The binder covered a largely acidic surface of CutA, a divalent cation tolerance protein from Maritimibacter. On one side, strands presented glutamates beside a tyrosine and a tryptophan. On the other, a helix ran into a loop offering backbone groups and an aspartate.

Target: MTDAVEVQITYPDEAAAHGAAAMLVEARLIACGQVGRVTSVYTWEGAVEDEPEWLLTAKTLHAALPALAERVRASHPYDVPQITALPVAWSTPDYLAWIAESVDA

Starting antibody Fv: VH: QVHLEESGGGLVKPGGSLRLSCVASGFTFSKYAMSWIRQAPGKGLEWLSYINKLGNRISNADSMKGRFTISRDNARSSLYLQVHSLRVEDTAVYYCARTFREGTHGSLYLDHWGQGTLVTVSS VL: QSALTQPPSASGTPGQRVTISCSGSSSILGTSKLHWYQQLPGTAPKLLIYSDLFRASGVPDRFSGSRSGTSASLAISGLRSEDEADYYCAAWDRRLSQFVFGTGTKVTVL

This is the structural model for those sequences.
């Protein structure tokens, strides 16, 4: 296991996801983020919803998660945004070093 | 362009009843929740009632208990508020508004409003 | 009594910055995003700011929302005579499934 994590955060539109990635990189809370369109399927008030969302997939350090989550919650349009972290089991040493030097933990 | 048109207001006596209507155009009505709001003369905004897009979940302000019934007809793109046992303090402009939420646990807000219909309750 | 409280009035001269606060219980402000509505005299309300920070379509950038914990504010920079209106904060209370408006603030341009 490495000290790196991948954080998944969903947004309602592409501009919101891109703006969040830029803000978090500038704040040194993530090393980078990828934005991809997803289709979210879930139940809301008795109906199955099927709608586009934008997934920000960010690379950071486990130690940065409290500050990252606080910043995301304060700037996110949802009442309860998805903010989920997945451990990075392995990556190349140069890539891990770059993550660590990009993030203020 | 989103348009909401309220109707059915007017002068009524205390104890009377009215049915307010709101006809929607410029969007797919059946994909949105809807709300009723009122504003008494010189007073602030008061949210009254909410109905989800399917019409099977309704929420009301405490002040509305048993006197006001929200409903919708998605085939006619129409929202209704049935108002019973009217009192002088129910005198207000009544607005319908589209209730927006997008995504998992998105915040709910009233993104488009009609121009309102005046209800005057006077003996 | 409304769960969201605003000052009853605020004023400024053209070009100034006016700030309107919104306060409420932690049961609403701790769990929900806040929205702001403008009501020009004789008209229906319109959405200005949603989810604490985001301007609705067509709203000029001199209107801004801010949120710090349970404190929320609407700021109007570069105040103009057409900004004279009533302003309401509002939120959906997720626990009660009820929408709540603030008490409203009348902004006067002197």
């Amino acid at each position: 296991m490495t000290d790196a994590v991948e954080v998944q955060i969903t947004y309602p539109d592409e501009a919101a996801a891109h703006g969040a990635a830029a803000m978090l990189v500038e704040a040194r809370l993530i090393a980078c983020g990828q934005v991809g369109r997803v289709t979210s399927v879930y139940t809301w008030e008795g109906a199955v919803e099927d709608e586009p969302e934008w997934l920000l997939t960010a690379k950071t350090l486990h130690a940065a998660l409290p500050a990252l989550a606080e910043r995301v919650r304060a700037s996110h349009p949802y009442d309860v945004p998805q903010i989920t972290a997945l451990p990075v089991a392995w990556s190349t040493p140069d890539y891990l070093a770059w993550i660590a030097e990009s993030v203020d933990a | 362009q989103v348009h909401l048109e309220e109707s059915g207001g007017g002068l009524v006596k205390p104890g009377g009843s009215l049915r307010l209507s709101c006809v929607a155009s410029g969007f797919t009505f059946s994909k949105y929740a809807m709300s009723w709001i009122r504003q008494a003369p010189g007073k602030g905004l008061e949210w009254l009632s909410y109905i989800n897009k399917l019409g099977n979940r309704i929420s009301n302000a405490d002040s509305m208990k048993g006197r006001f019934t929200i409903s919708r007809d998605n085939a006619r793109s129409s929202l209704y508020l049935q108002v019973h046992s009217l009192r002088v303090e129910d005198t207000a402009v009544y607005y319908c508004a589209r209730t927006f939420r997008e995504g998992t646990h998105g915040s709910l807000y009233l993104d488009h409003w009609g121009q309102g219909t005046l209800v005057t309750v006077s003996s | 009594q409304s769960a969201l409280t605003q000052p009853p009035s605020a004023s400024g001269t053209p070009g100034q910055r006016v700030t309107i606060s919104c306060s409420g219980s932690s049961s609403i402000l701790g769990t929900s995003k806040l929205h702001w509505y403008q009501q020009l005299p004789g008209t229906a309300p319109k959405l200005l700011i949603y989810s604490d920070l985001f301007r609705a379509s067509g709203v000029p950038d001199r209107f801004s929302g801010s949120r710090s914990g349970t404190s929320a504010s609407l700021a109007i920079s570069g105040l103009r005579s057409e900004d004279e209106a009533d302003y309401y904060c509002a939120a959906w209370d997720r626990r009660l499934s009820q929408f709540v408006f603030g008490t409203g603030t009348k902004v006067t341009v002197l």

H: and L: mark the binder's heavy and light chains, target residues have no prefix, and numbering is sequential along each chain. Every structure and every effect on binding was computed by a predictive model, not measured.

At the start, CDR-H2 met E45, A47 and E49, CDR-H3 reached from Y42 and W44 to D79 and V80, and the light chain lay along R73 to D79. Each variant was built on and compared with the template, the best design so far. Its replacements were carried forward only if it ranked higher.

## Variant 1

With N to D at position H:52 and S to K at L:32, predicted affinity fell sharply. H:N52 had hydrogen-bonded to the backbone of E45, while L:S32 only grazed D79. The variant could not be placed reliably, but an aspartate beside E45 would plausibly be repelled.

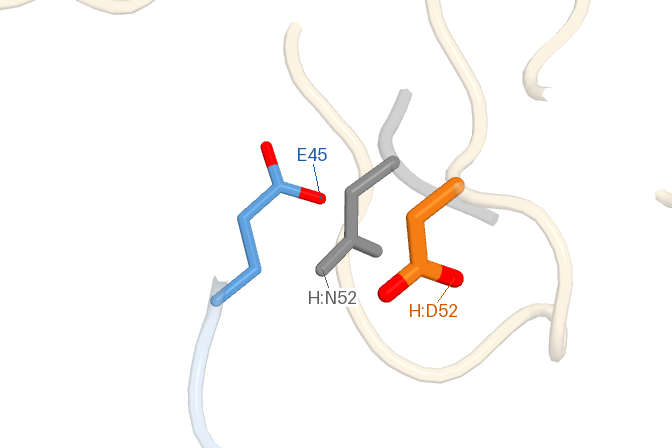
N to D at H:52 beside E45, with the old side chain gray, the new one orange and the target blue. In every panel, a dashed line is a polar contact in that particular model; only those that persist from model to model count as bonds in the text.

## Variant 2

Replacing S with D at both H:107 and L:51, and L with G at L:53, gave a design predicted to bind far worse. The serines had hydrogen-bonded to D79 and the P77 backbone, respectively, and the leucine had rested against S75. No dependable pose emerged, though charged aspartate cannot donate hydrogen bonds as serine does, and may have been repelled by D79.

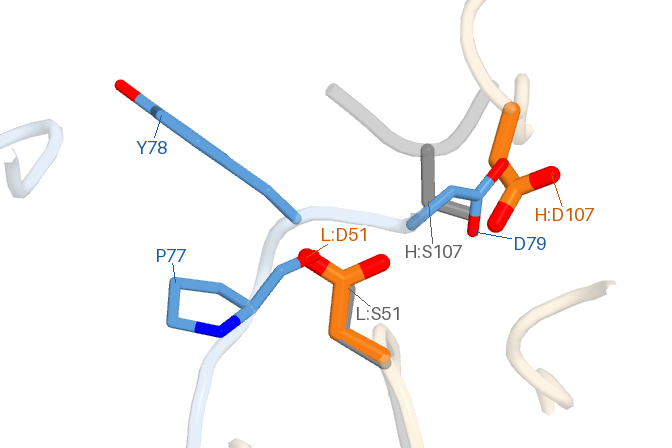
S to D at H:107 and L:51 near P77, Y78 and D79, with the variant laid onto the template's pose.

## Variant 3

H to G at position H:105 and S to R at L:97 raised predicted affinity, giving a new template. The glycine gave up histidine's packing against V80 but formed backbone hydrogen bonds with V80 as well as D79. L:R97 made a salt bridge to E45, where serine had lacked any steady contact.

Elsewhere, H:R57 gained a salt bridge to E45 and H:T104 bonded to E53, while H:Y50 and H:R101 lost hydrogen bonds. Fuller backbone pairing, added positive charge or both could explain the gain.

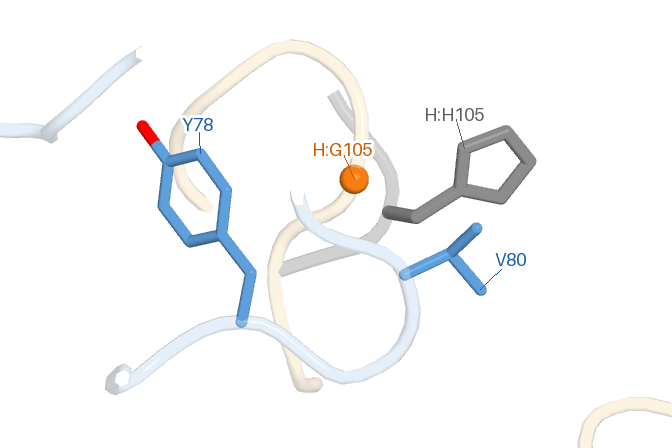
H to G at H:105, with Y78 and V80.

## Variant 4

This variant combined E to K at H:102, T to K at L:31 and L to I at L:53. It was predicted to bind more tightly and became the template. The glutamate had only brushed P12, E51 and Y78, whereas H:K102 lay against P12 and hydrogen-bonded to the backbones of P12 and P52. Both light-chain positions stayed marginal, and H:T104 let go of E53. Exchanging an acid for a positive hydrogen-bond donor near E51 was the likeliest cause, though it was not isolated.

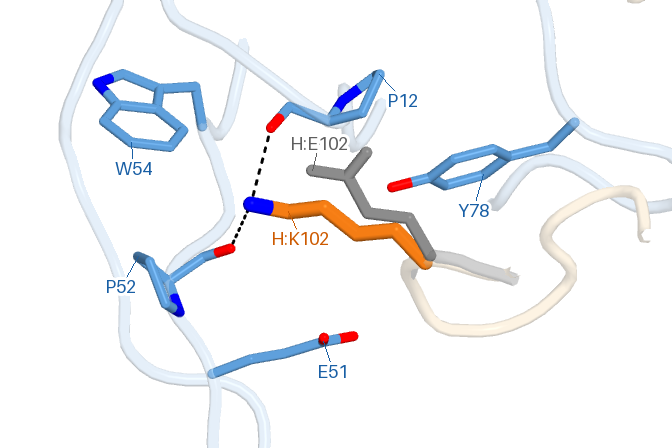
E to K at H:102 among P12, E51, P52, W54 and Y78.

## Variant 5

G to F at H:105, G to R at H:106, L to R at H:108 and S to G at L:32 were together expected to hurt badly. The arginines formed salt bridges to E53 and E45, but H:R57 lost its own. H:F105 packed against V80 and lost the backbone bond to D79, while L:32 stayed peripheral. The two loop glycines may have allowed a shape worth more than extra charge pairs.

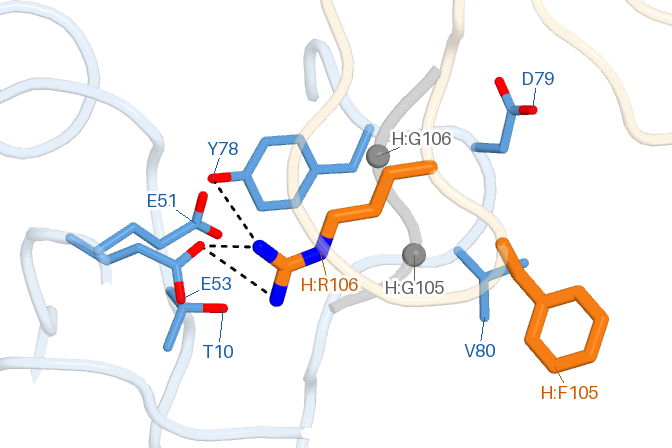
G to F at H:105 and G to R at H:106 near E53, Y78, D79 and V80, with the template laid onto the new pose.

## Variant 6

Predicted affinity dropped steeply after R to I at H:101, G to D at H:105, G to K at H:106 and F to Y at L:54. In the template, H:R101 lay against W44, H:G105 paired with the target backbone, H:G106 skimmed Y78 and D79, and L:F54 covered S75 to P77. Without a trustworthy pose the cause remained open, although an acid near D79 was one suspect.

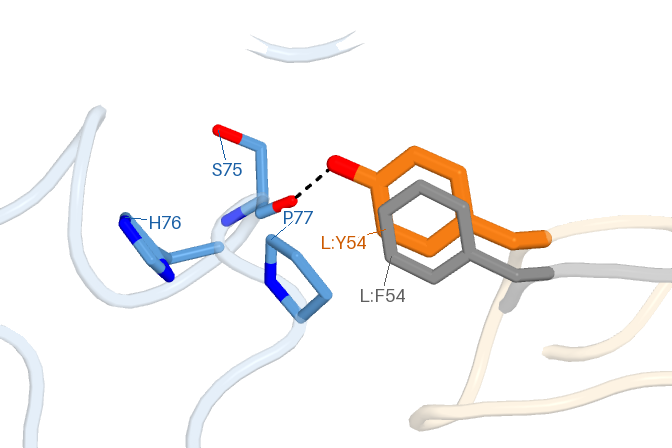
F to Y at L:54 beside S75, H76 and P77.

## Variant 7

R to I at H:57, T to P at H:104, K to R at L:31 and R to G at L:97 left the ranking about level. Both lost arginines had formed salt bridges with E45, but H:I57 still packed there and H:Y50 regained its hydrogen bond. Proline kept threonine's contact with Y42, and L:31 remained marginal. Those salt bridges seemed dispensable in this combination.

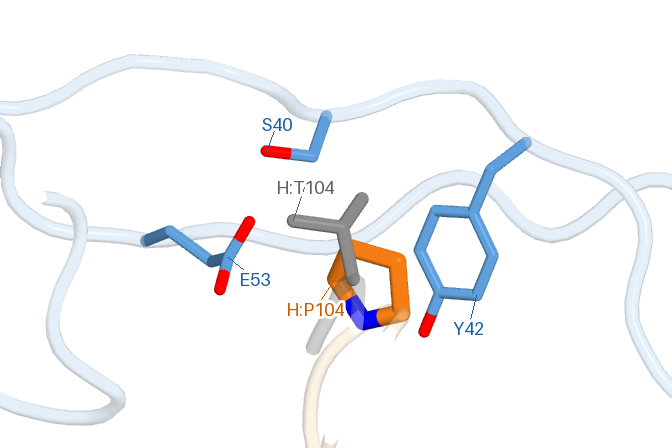
T to P at H:104, with S40, Y42 and E53.

## Variant 8

With T to S at H:104, S to A at H:107 and S to N at L:32, predicted binding hardly changed. H:S104 still touched Y42, and L:N32 only grazed D79. Alanine removed a hydrogen bond to D79, perhaps offset by new packing of L:K33 against that residue.

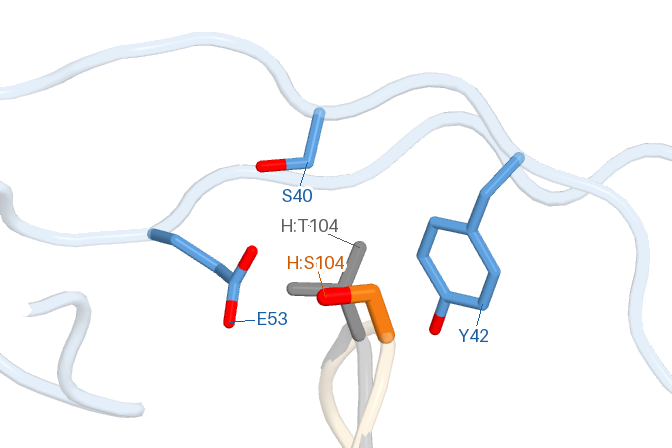
T to S at H:104 near S40, Y42 and E53.

## Variant 9

A design carrying G to F at H:105, S to V at H:107, K to T at L:31 and K to Q at L:33 ranked far lower. L:Q33 lost the lysine's bond to the R73 backbone and its packing against Y78. Valine traded the D79 hydrogen bond for contact with Y78, L:31 stayed marginal, and H:N52 lost its bond to E45. H:F105 kept both backbone bonds this time, so broken pairing could not explain both phenylalanine variants. Removing positive charge near D79 may have contributed.

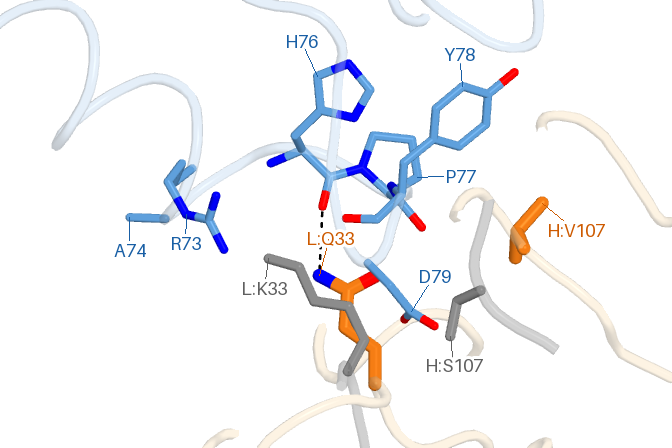
K to Q at L:33 and S to V at H:107, with R73, A74 and H76 to D79.

## Variant 10

R to I at H:57, T to V at H:99, T to S at H:104 and S to A at H:107 improved predicted binding, and this became the template. H:I57 and H:S104 kept their packing against E45 and Y42, while the H:57 salt bridge and H:107 hydrogen bond disappeared. Meanwhile, H:Y50 and H:R101 recovered hydrogen bonds to E45 and Y42.

Only H:V99 had not already appeared in a neutral variant, and like the threonine it made no steady target contact. It may have helped position CDR-H3, or the replacements may have acted jointly.

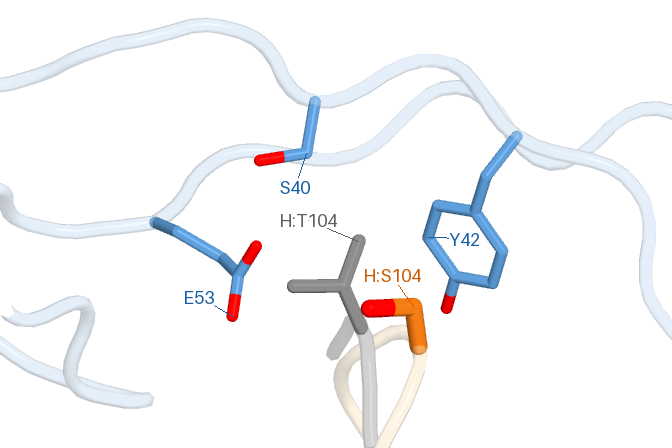
T to S at H:104, shown with S40, Y42 and E53.

## Variant 11

After R to Y at H:101, S to Y at L:32, K to R at L:33 and I to T at L:53, the design was predicted to bind much more weakly. H:Y101 stayed against W44 but lost arginine's hydrogen bond to Y42 and salt bridge to E49. L:T53 left S75. L:R33 kept most of the lysine's contacts and L:Y32 added packing against D79, apparently too little to compensate.

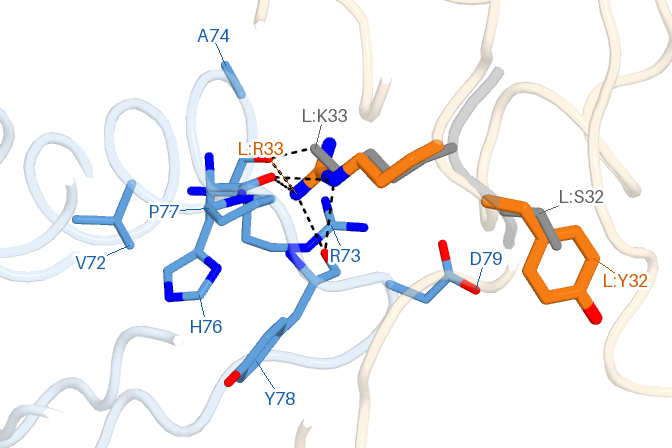
K to R at L:33 and S to Y at L:32, near R73 and H76 to D79.

## Variant 12

N to K at H:52, S to L at L:51 and R to Y at L:97 lowered predicted affinity greatly. Lysine preserved asparagine's contacts with E45, but leucine, lacking a hydroxyl, lost the bond to the P77 backbone. The salt bridges from L:97 to E45 and H:R101 to E49 also vanished. Since variant 7 had tolerated losing L:R97, the other losses seemed likelier causes.

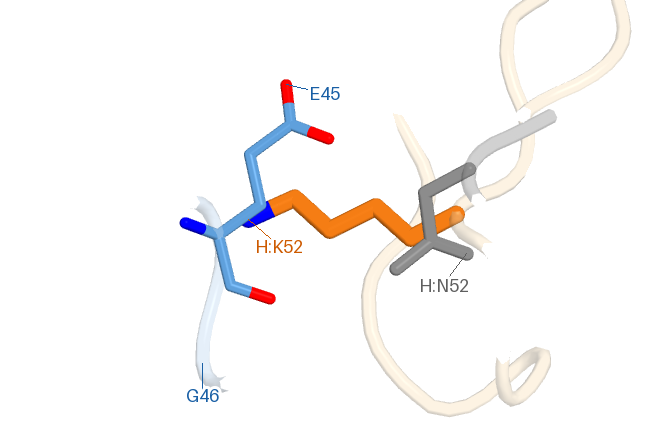
N to K at H:52 beside E45 and G46.

## Variant 13

Pairing R to W at H:101 with K to H at L:33 was expected to hurt severely. Tryptophan touched W44 without bonding to Y42 or E49, and H:L108 lost contact with W44. The shorter histidine held the target loop but no longer reached the R73 backbone. Rings appeared to be poor substitutes for long, charged side chains at one or both sites.

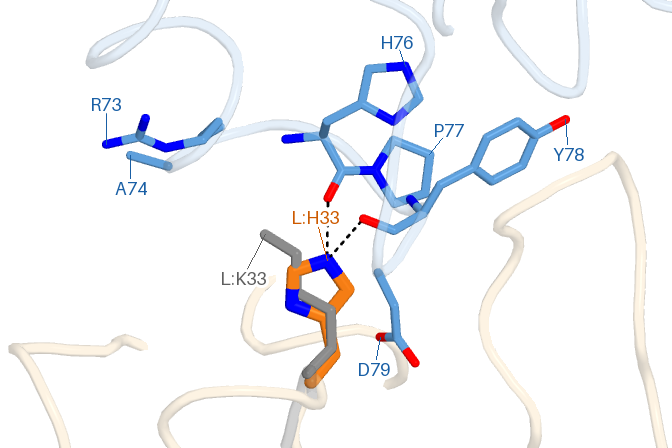
K to H at L:33 among R73, A74 and H76 to D79.

## Variant 14

Predicted affinity held roughly steady with N to Q at H:56 and S to I at H:104. Glutamine lost a faint contact with E45, while isoleucine touched S40 as well as Y42. That extra packing brought no evident benefit.

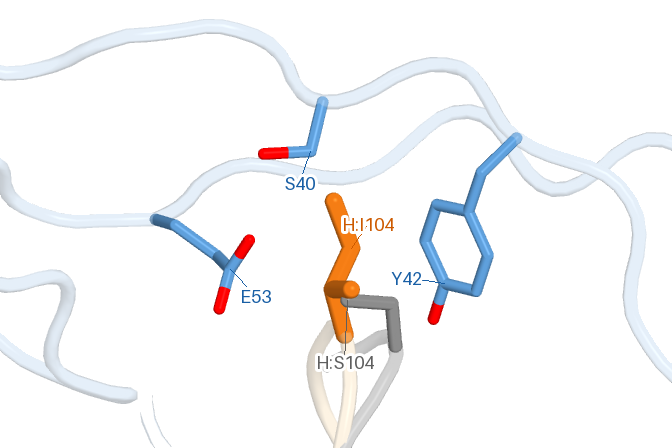
S to I at H:104, with S40, Y42 and E53.

## Variant 15

R to S at H:101 and K to N at L:31 produced a design predicted to bind far worse. Serine scarcely reached W44 and lost both Y42 and E49, and several other heavy-chain packing contacts lapsed. L:31 only grazed D79 before and after, which pointed to the arginine as the main loss, although both replacements removed positive charge.

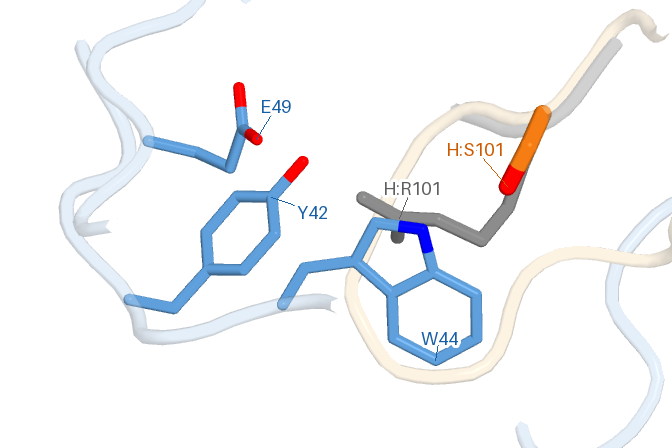
R to S at H:101 near Y42, W44 and E49.

## Variant 16

With Y to R at H:50 and G to P at H:103, the design ranked much lower. H:R50 exchanged tyrosine's hydrogen bond and packing at E45 for a salt bridge. Proline lay against Y42, E53 and Y78 but lost glycine's backbone bonds to Y42 and E51, and neighboring H:K102 lost its bonds to P12 and P52. Proline's rigid ring and missing amide hydrogen probably disrupted this network.

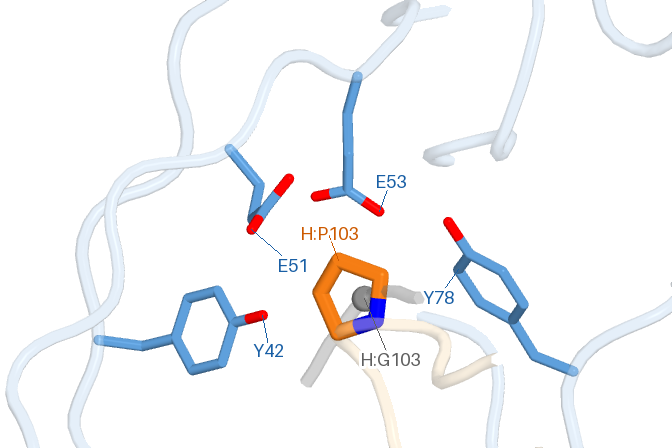
G to P at H:103 among Y42, E51, E53 and Y78.

## What the target favored

Variant 10 was the best design, ranking far above the start with a confidently predicted interface. It carried the replacements from variants 3, 4 and 10.

Final design: VH: QVHLEESGGGLVKPGGSLRLSCVASGFTFSKYAMSWIRQAPGKGLEWLSYINKLGNIISNADSMKGRFTISRDNARSSLYLQVHSLRVEDTAVYYCARVFRKGSGGALYLDHWGQGTLVTVSS VL: QSALTQPPSASGTPGQRVTISCSGSSSILGKSKLHWYQQLPGTAPKLLIYSDIFRASGVPDRFSGSRSGTSASLAISGLRSEDEADYYCAAWDRRLRQFVFGTGTKVTVL

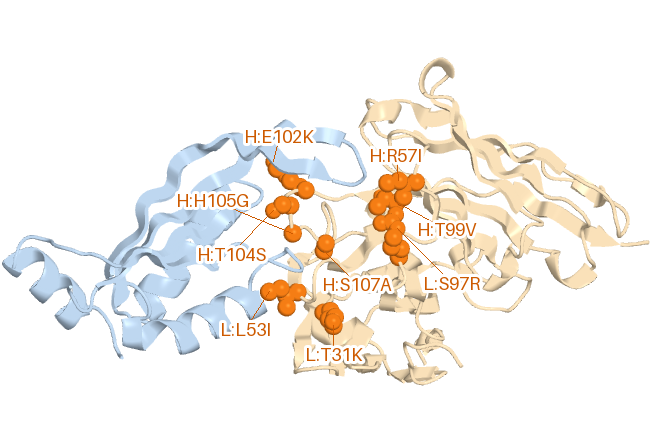
The final complex, with the target pale blue, the binder pale orange and side chains that differ from the start as orange spheres.

Because replacements always came in groups, preferences at single positions were inferences. In CDR-H3, the predictions favored arginine at H:101 to span Y42, W44 and E49, lysine at H:102 to reach the target backbone, and glycines at H:103 and H:105 for backbone bonding. Around E45 they favored the hydrogen-bonding H:Y50 and H:N52. Along the helix end and loop, they favored a long, positive lysine at L:33, a small hydroxyl at L:51 and nonpolar packing from L:I53 and L:F54. H:K53 and L:R94, never varied, supplied salt bridges to E49 and D79.

H:104 tolerated varied side chains, H:57 accepted isoleucine and H:107 accepted alanine. The predictions argued against acids near E45 or D79, bulky or rigid residues in place of the CDR-H3 glycines, and losing H:R101 or L:K33. Added positive charge appeared useful only where the backbone hydrogen bonds survived.